# Binding the edge strand of the Roq1 TIR domain

A phenylalanine on an accessible β-strand marks this site on the TIR domain of Roq1, a disease resistance protein from Nicotiana benthamiana. Helices and a charged loop flank the strand.

Target sequence: RSYDVFLSFRGEDTRKTFVGHLFNALIEKGIHTFMDDKELKRGKSISSELMKAIGESRFAVVVFSKNYASSTWCLEELVKILEIHEKFELIVVPVFYDVDPSTVRKQNGEYAVCFTKFEANLVDDRDKVLRWREALTKVANISGHDLRNTYNGDESKCIQQILKDIFDKF

Starting 70-residue minibinder: MRLVSMEATARKRDGRIIVVVQATLIDDDDEPDDDGYYYYTMGQFFKDDGRTFEQHKEEARQEFIRKFVN

The predicted pose of the binder on its target:
Amino acid sequence: RSYDVFLSFRGEDTRKTFVGHLFNALIEKGIHTFMDDKELKRGKSISSELMKAIGESRFAVVVFSKNYASSTWCLEELVKILEIHEKFELIVVPVFYDVDPSTVRKQNGEYAVCFTKFEANLVDDRDKVLRWREALTKVANISGHDLRNTYNGDESKCIQQILKDIFDKF
Amino acid sequence: MRLVSMEATARKRDGRIIVVVQATLIDDDDEPDDDGYYYYTMGQFFKDDGRTFEQHKEEARQEFIRKFVN
Repeated sequence: RSYDVFLSFRGEDTRKTFVGHLFNALIEKGIHTFMDDKELKRGKSISSELMKAIGESRFAVVVFSKNYASSTWCLEELVKILEIHEKFELIVVPVFYDVDPSTVRKQNGEYAVCFTKFEANLVDDRDKVLRWREALTKVANISGHDLRNTYNGDESKCIQQILKDIFDKF
Repeated sequence: MRLVSMEATARKRDGRIIVVVQATLIDDDDEPDDDGYYYYTMGQFFKDDGRTFEQHKEEARQEFIRKFVN
């Protein structure tokens, strides 16, 4: 068994900053942590090994950022995280790094631009876009951590409270 | 999945050995090309029990393989 936290994030926005610091803080506190380090492949599916590893994890921490929803890989990953959360014991911890929870919940603001592009391109399947919207809405309704509005942009305080939330739920 | 490459780094912090494994993988069915790789990072910690960094790195590499390659 592994006590795993899975980190879902847009690497372009947060990998070398907030997520890198969160990753290090988790492992230094004795929490085995893993992440899909690059969202590189158009057309690839999330591997069954990764899905199994996420399903065997205690937590998925989802870091929403300005460009999270512009990545179809991130959105597909989010759909799978939500499916596992609804069917099994995975605890999902949303973090709103540089977007408000309402932007994620309603897909307005920065996220409206992403979805305008998806719908204009007709990536293939209107049902896929609807599932992405539903996953964003449902995950944004889970109690989480709002960097800008709760912690006034203090990333260190936000990370400490994420760690506390995780430890309290072990 | 097939392992393409794997690197492990180790450091000591607060009486623990922390090992980060970074690996590149492909699906069993795929040919290597520019867009066929998966990149996973896994961080683990170990008690400092007198083993070397290389011994802890090898243990972490084997745990990664057990979880993602088998």

All structures and binding effects described here are computed predictions, not experimental observations.

At the start, the binder's third strand pairs with the target's backbone: binder Tyr39, Thr41 and Gly43 hydrogen-bond to target Asp37, Met35 and Thr33, respectively. Binder Met42 and Phe68 cover the phenylalanine, target Phe34. Each variant is made from the best design so far, the incumbent, and compared with it. Substitutions always refer to the binder.

## The loop and the end of the third strand

G36D puts a carboxylate on a loop glycine that only grazes target Lys44. The variant is predicted to bind more weakly. Asp36 forms salt bridges with target Arg42 and Lys44, but binder Asp27 loses its own bridge to Lys44, so the new charge may partly compete with an existing one.

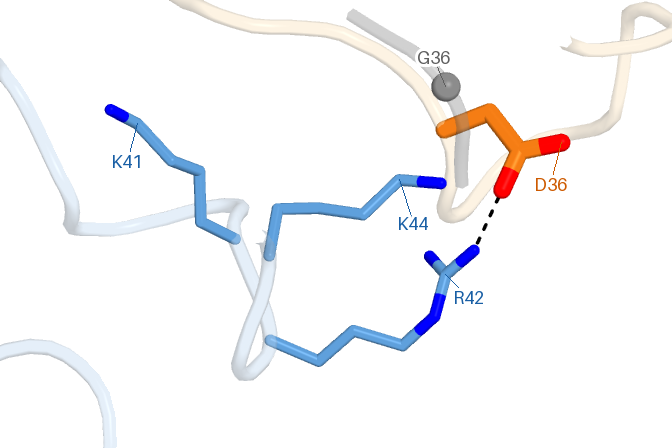
G36D near target Lys41, Arg42 and Lys44, with the old side chain gray, the new one orange and target residues blue. Throughout, dashed lines are the polar contacts of just the one model drawn; the text counts only contacts that most of the models share.

Y37W enlarges a loop residue that has no steady target contact. Predicted affinity decreases. The tryptophan merely brushes target Lys38 while contacts shift elsewhere, suggesting that the larger ring finds little to rest on.

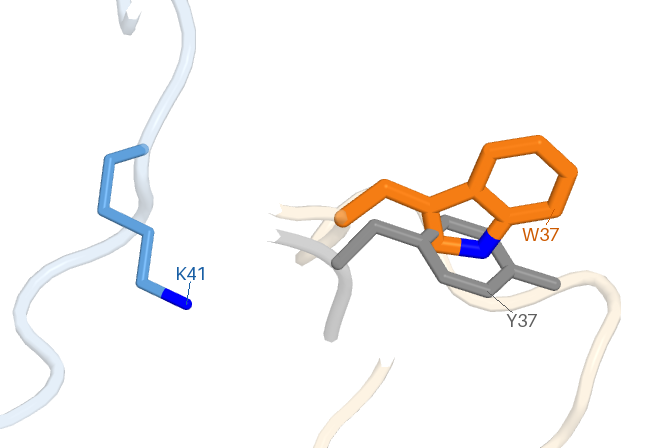
Y37W with target Lys41.

Q44D replaces a third-strand glutamine lying against target His32. This variant scores below the incumbent, still the starting design. Asp44 hydrogen-bonds to His32 and pairs with target Arg1, but losses elsewhere, including binder Met42's contact with target Phe34, may outweigh these gains.

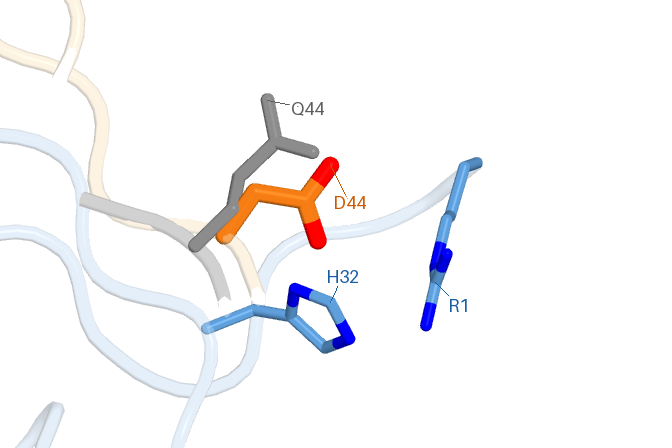
Q44D with target Arg1 and His32.

## The first strand and the paired backbone

R11Y exchanges a first-strand arginine, salt-bridged to target Glu28, for tyrosine. The variant is predicted to bind more tightly and becomes the incumbent. Tyr11 both hydrogen-bonds to this helical glutamate and rests against it, a combination that may suit the spot better than a flexible charge pair.

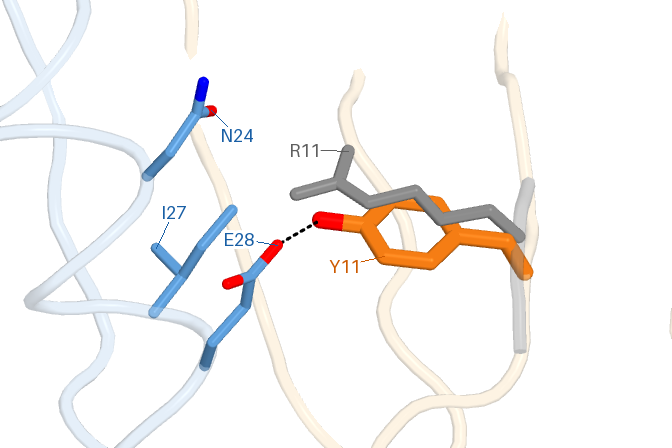
R11Y beside target Asn24, Ile27 and Glu28.

Y39F, G43N and K67R come together. Binder Tyr39 pairs with target Asp37 and touches Lys38, Gly43 pairs with target Thr33, and helical Lys67 bridges to target Asp4 and Glu56 while touching Ala53. Predicted affinity decreases sharply.

Backbone pairing survives, with Phe39 now against target Leu40. Asn43 presses against target Phe23, Ile27 and Thr33 and adds hydrogen bonds to the target backbone. Arg67 keeps the Glu56 bridge but approaches the like-charged target Lys52. A polar amide crowded into a hydrophobic spot and charge repulsion are both plausible costs, though neither is isolated.

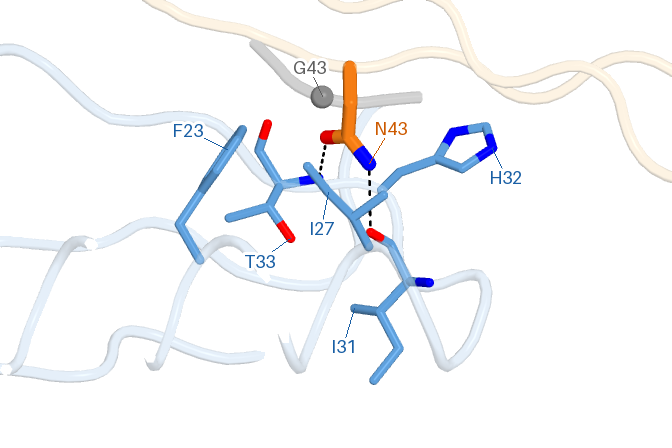
G43N among target Phe23, Ile27, Ile31, His32 and Thr33.

## The sheet's side chains and the adjoining loop

R13V, G36N and Y40R alter an arginine salt-bridged to target Glu28, the glycine near target Lys44, and a tyrosine that lies against target Asp36 and Leu50 and hydrogen-bonds to Ser47. The combination is predicted to bind far worse. Val13 still touches Glu28, Asn36 hydrogen-bonds to target Arg42, and Arg40 trades the tyrosine's contacts for a salt bridge with Asp36. Lost nonpolar packing at position 40 may contribute, but this variant cannot separate the effects.

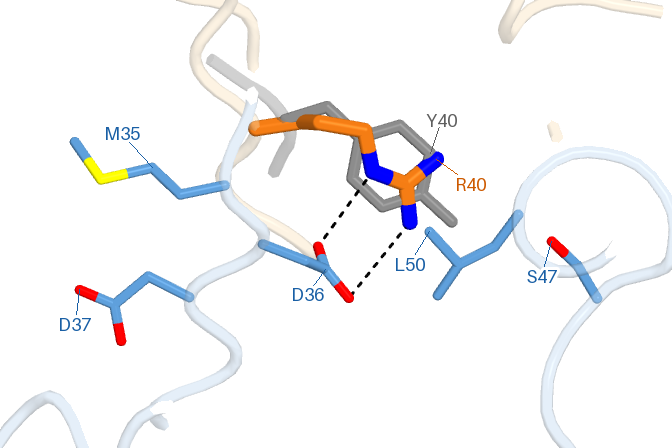
Y40R with target Met35, Asp36, Asp37, Ser47 and Leu50.

E7K, G36S and Y38F change lightly engaged positions: Glu7 has no steady contact, Gly36 skims target Lys44, and Tyr38 skims target Lys44 and Ser45. The result scores below the incumbent. Lys7 finds no partner, Ser36 stays marginal, and Phe38 settles against target Lys41 and Trp73. Target Lys44 swaps binder Asp30 for Asp29. These contacts offer no clear explanation.

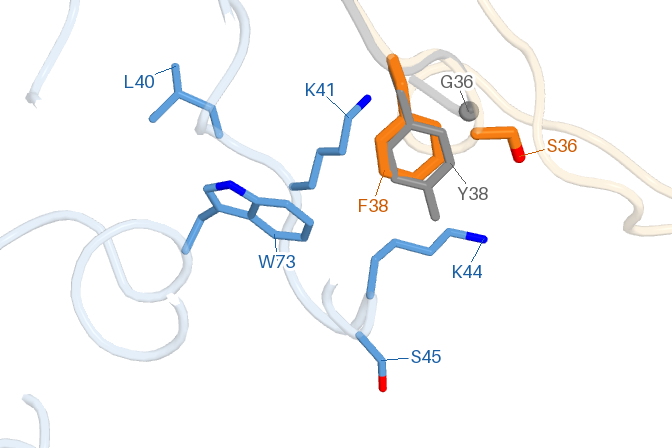
Y38F and G36S near target Leu40, Lys41, Lys44, Ser45 and Trp73.

R13V alone removes the arginine that lies along target Glu28 and pairs with its charge. Predicted affinity is essentially unchanged, and the incumbent keeps Arg13. Valine preserves the packing, so the salt bridge appears dispensable. The earlier large drop therefore probably involves Y40R, G36N or the combination.

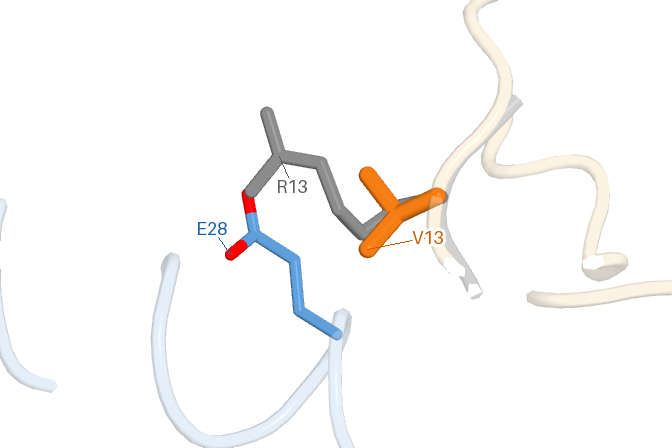
R13V beside target Glu28.

## Along the third strand

F45S removes a ring that covers target Gly30, Ile31 and His32, at a position that also makes a backbone hydrogen bond with His32. The variant is predicted to bind better, and Ser45 is carried forward with Tyr11. Serine hydrogen-bonds to the backbone of target Ile27 and Gly30. A small hydroxyl probably suits the exposed backbone where this helix ends.

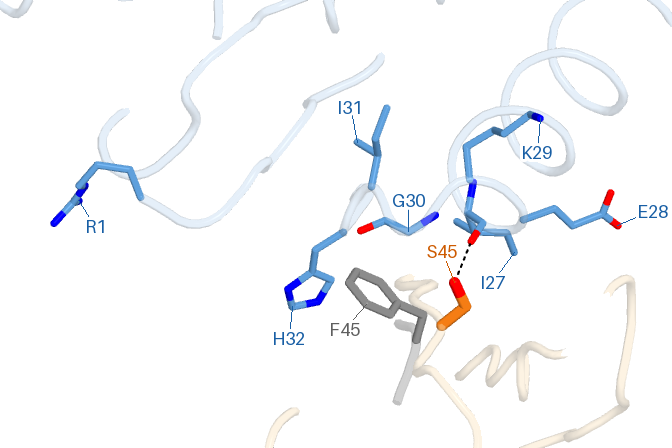
F45S with target Arg1 and the stretch from Ile27 to His32.

V4I, G36N and M42E are combined. Neither Val4 nor Gly36 steadily contacts the target in this incumbent, while Met42 rests on target Phe34. Predicted affinity increases, and all three substitutions are kept. Ile4 remains unengaged, Asn36 leans on target Lys44, and Glu42 retains Phe34 while touching and hydrogen-bonding to target Tyr3. Binder Lys67 also gains a hydrogen bond to Tyr3. Broader coverage may explain the gain, although no single substitution can be credited.

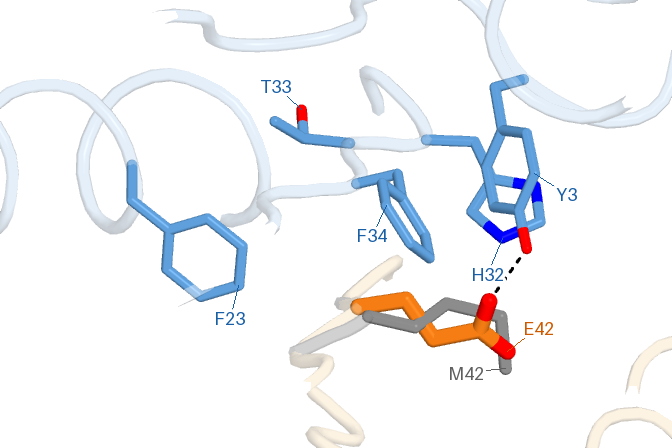
M42E among target Tyr3, Phe23, His32, Thr33 and Phe34.

Y40I replaces the tyrosine that now contacts target Phe34, Asp36 and Leu50 and hydrogen-bonds to Ser47. The variant scores about level with the incumbent and is not adopted. Ile40 keeps only the Phe34 contact. Given the earlier arginine variant, hydrophobic character here may matter more than the ring or its hydroxyl.

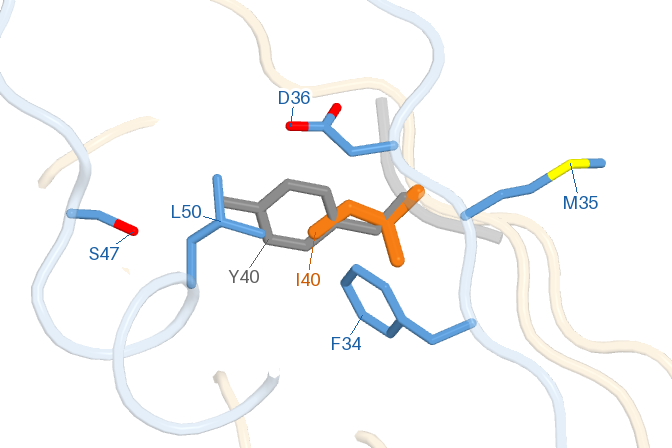
Y40I with target Phe34, Met35, Asp36, Ser47 and Leu50.

E42L puts leucine in place of the glutamate that covers target Tyr3 and Phe34 and hydrogen-bonds to Tyr3. Predicted binding holds steady, so Glu42 stays. Leucine touches both rings without the hydrogen bond, suggesting that packing is this position's main contribution.

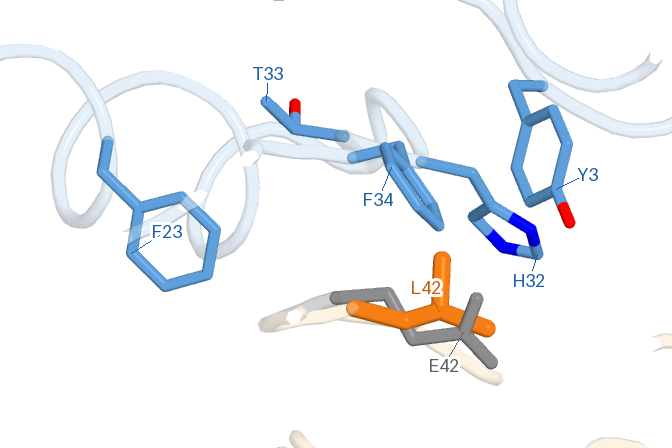
E42L among target Tyr3, Phe23, His32, Thr33 and Phe34.

T41F enlarges a threonine that nestles against target Phe23 and Met35 and hydrogen-bonds to Asp37. The variant is predicted to bind more weakly. Phe41 keeps backbone pairing and packing with Met35 but loses Phe23 and Asp37. The ring probably fits poorly in a space that suits a short, branched side chain.

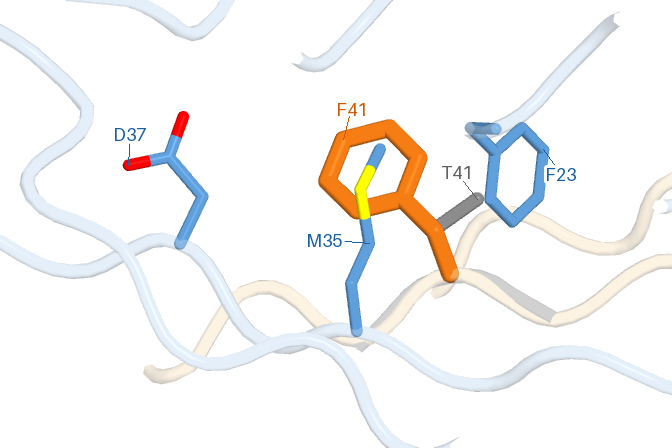
T41F with target Phe23, Met35 and Asp37.

Y38S, Y39L and F53Y change three aromatics. Tyr38 lies against target Ser47 and Trp73, Tyr39 touches and pairs with target Asp37, and helical Phe53 has no steady target contact. Predicted affinity is about the same, and the incumbent stands. Ser38 only brushes target Lys41, Leu39 keeps the pairing and adds target Leu40, and Tyr53 stays unengaged. The rings at 38 and 39 seem replaceable, though opposing effects could cancel.

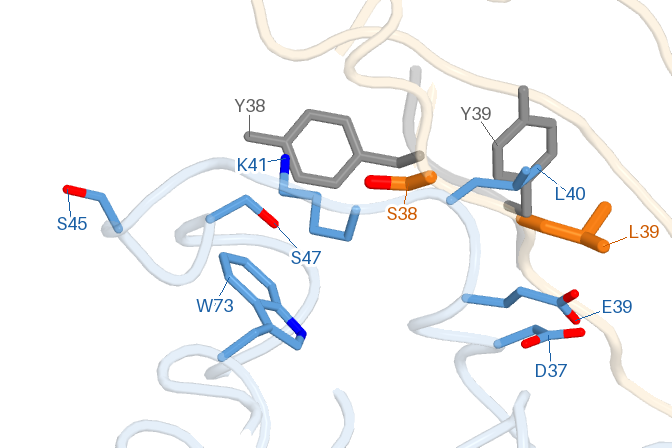
Y39L and Y38S near target Asp37, Glu39, Leu40, Lys41, Ser45, Ser47 and Trp73.

## The whole interface

The best design carries V4I, R11Y, G36N, M42E and F45S. It is predicted to bind far better than the start, and its interface is modelled with confidence.

Final sequence: MRLISMEATAYKRDGRIIVVVQATLIDDDDEPDDDNYYYYTEGQSFKDDGRTFEQHKEEARQEFIRKFVN

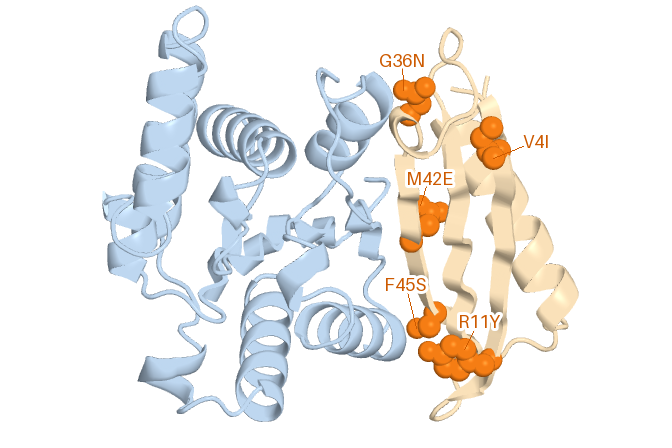
The final complex, with the target pale blue, the binder pale orange and side chains that differ from the start as orange spheres.

The predictions favor a binder strand whose positions 39, 41 and 43 pair with the target's edge, with a compact threonine at 41 and, on less direct evidence, glycine at 43. Binder positions 40, 42 and 68 cover target Phe34. Tyrosine or isoleucine serves at 40, while glutamate or leucine at 42 joins Phe68 in also reaching target Tyr3. Toward the helix bearing target Glu28, the preferred binder residues are tyrosine at 11 and a small hydrogen-bonding serine at 45, while position 13 needs no charge. Binder Ile18 and Val20, never varied, supply hydrophobic contact with that helix.

The predictions disfavor aspartate at binder positions 36 and 44 despite the new salt bridges, although asparagine is accommodated at 36. They also disfavor tryptophan at 37 and phenylalanine at 41. Arginine at 40 or 67 and asparagine at 43 deserve caution, since each appears only in a combination predicted to bind far worse.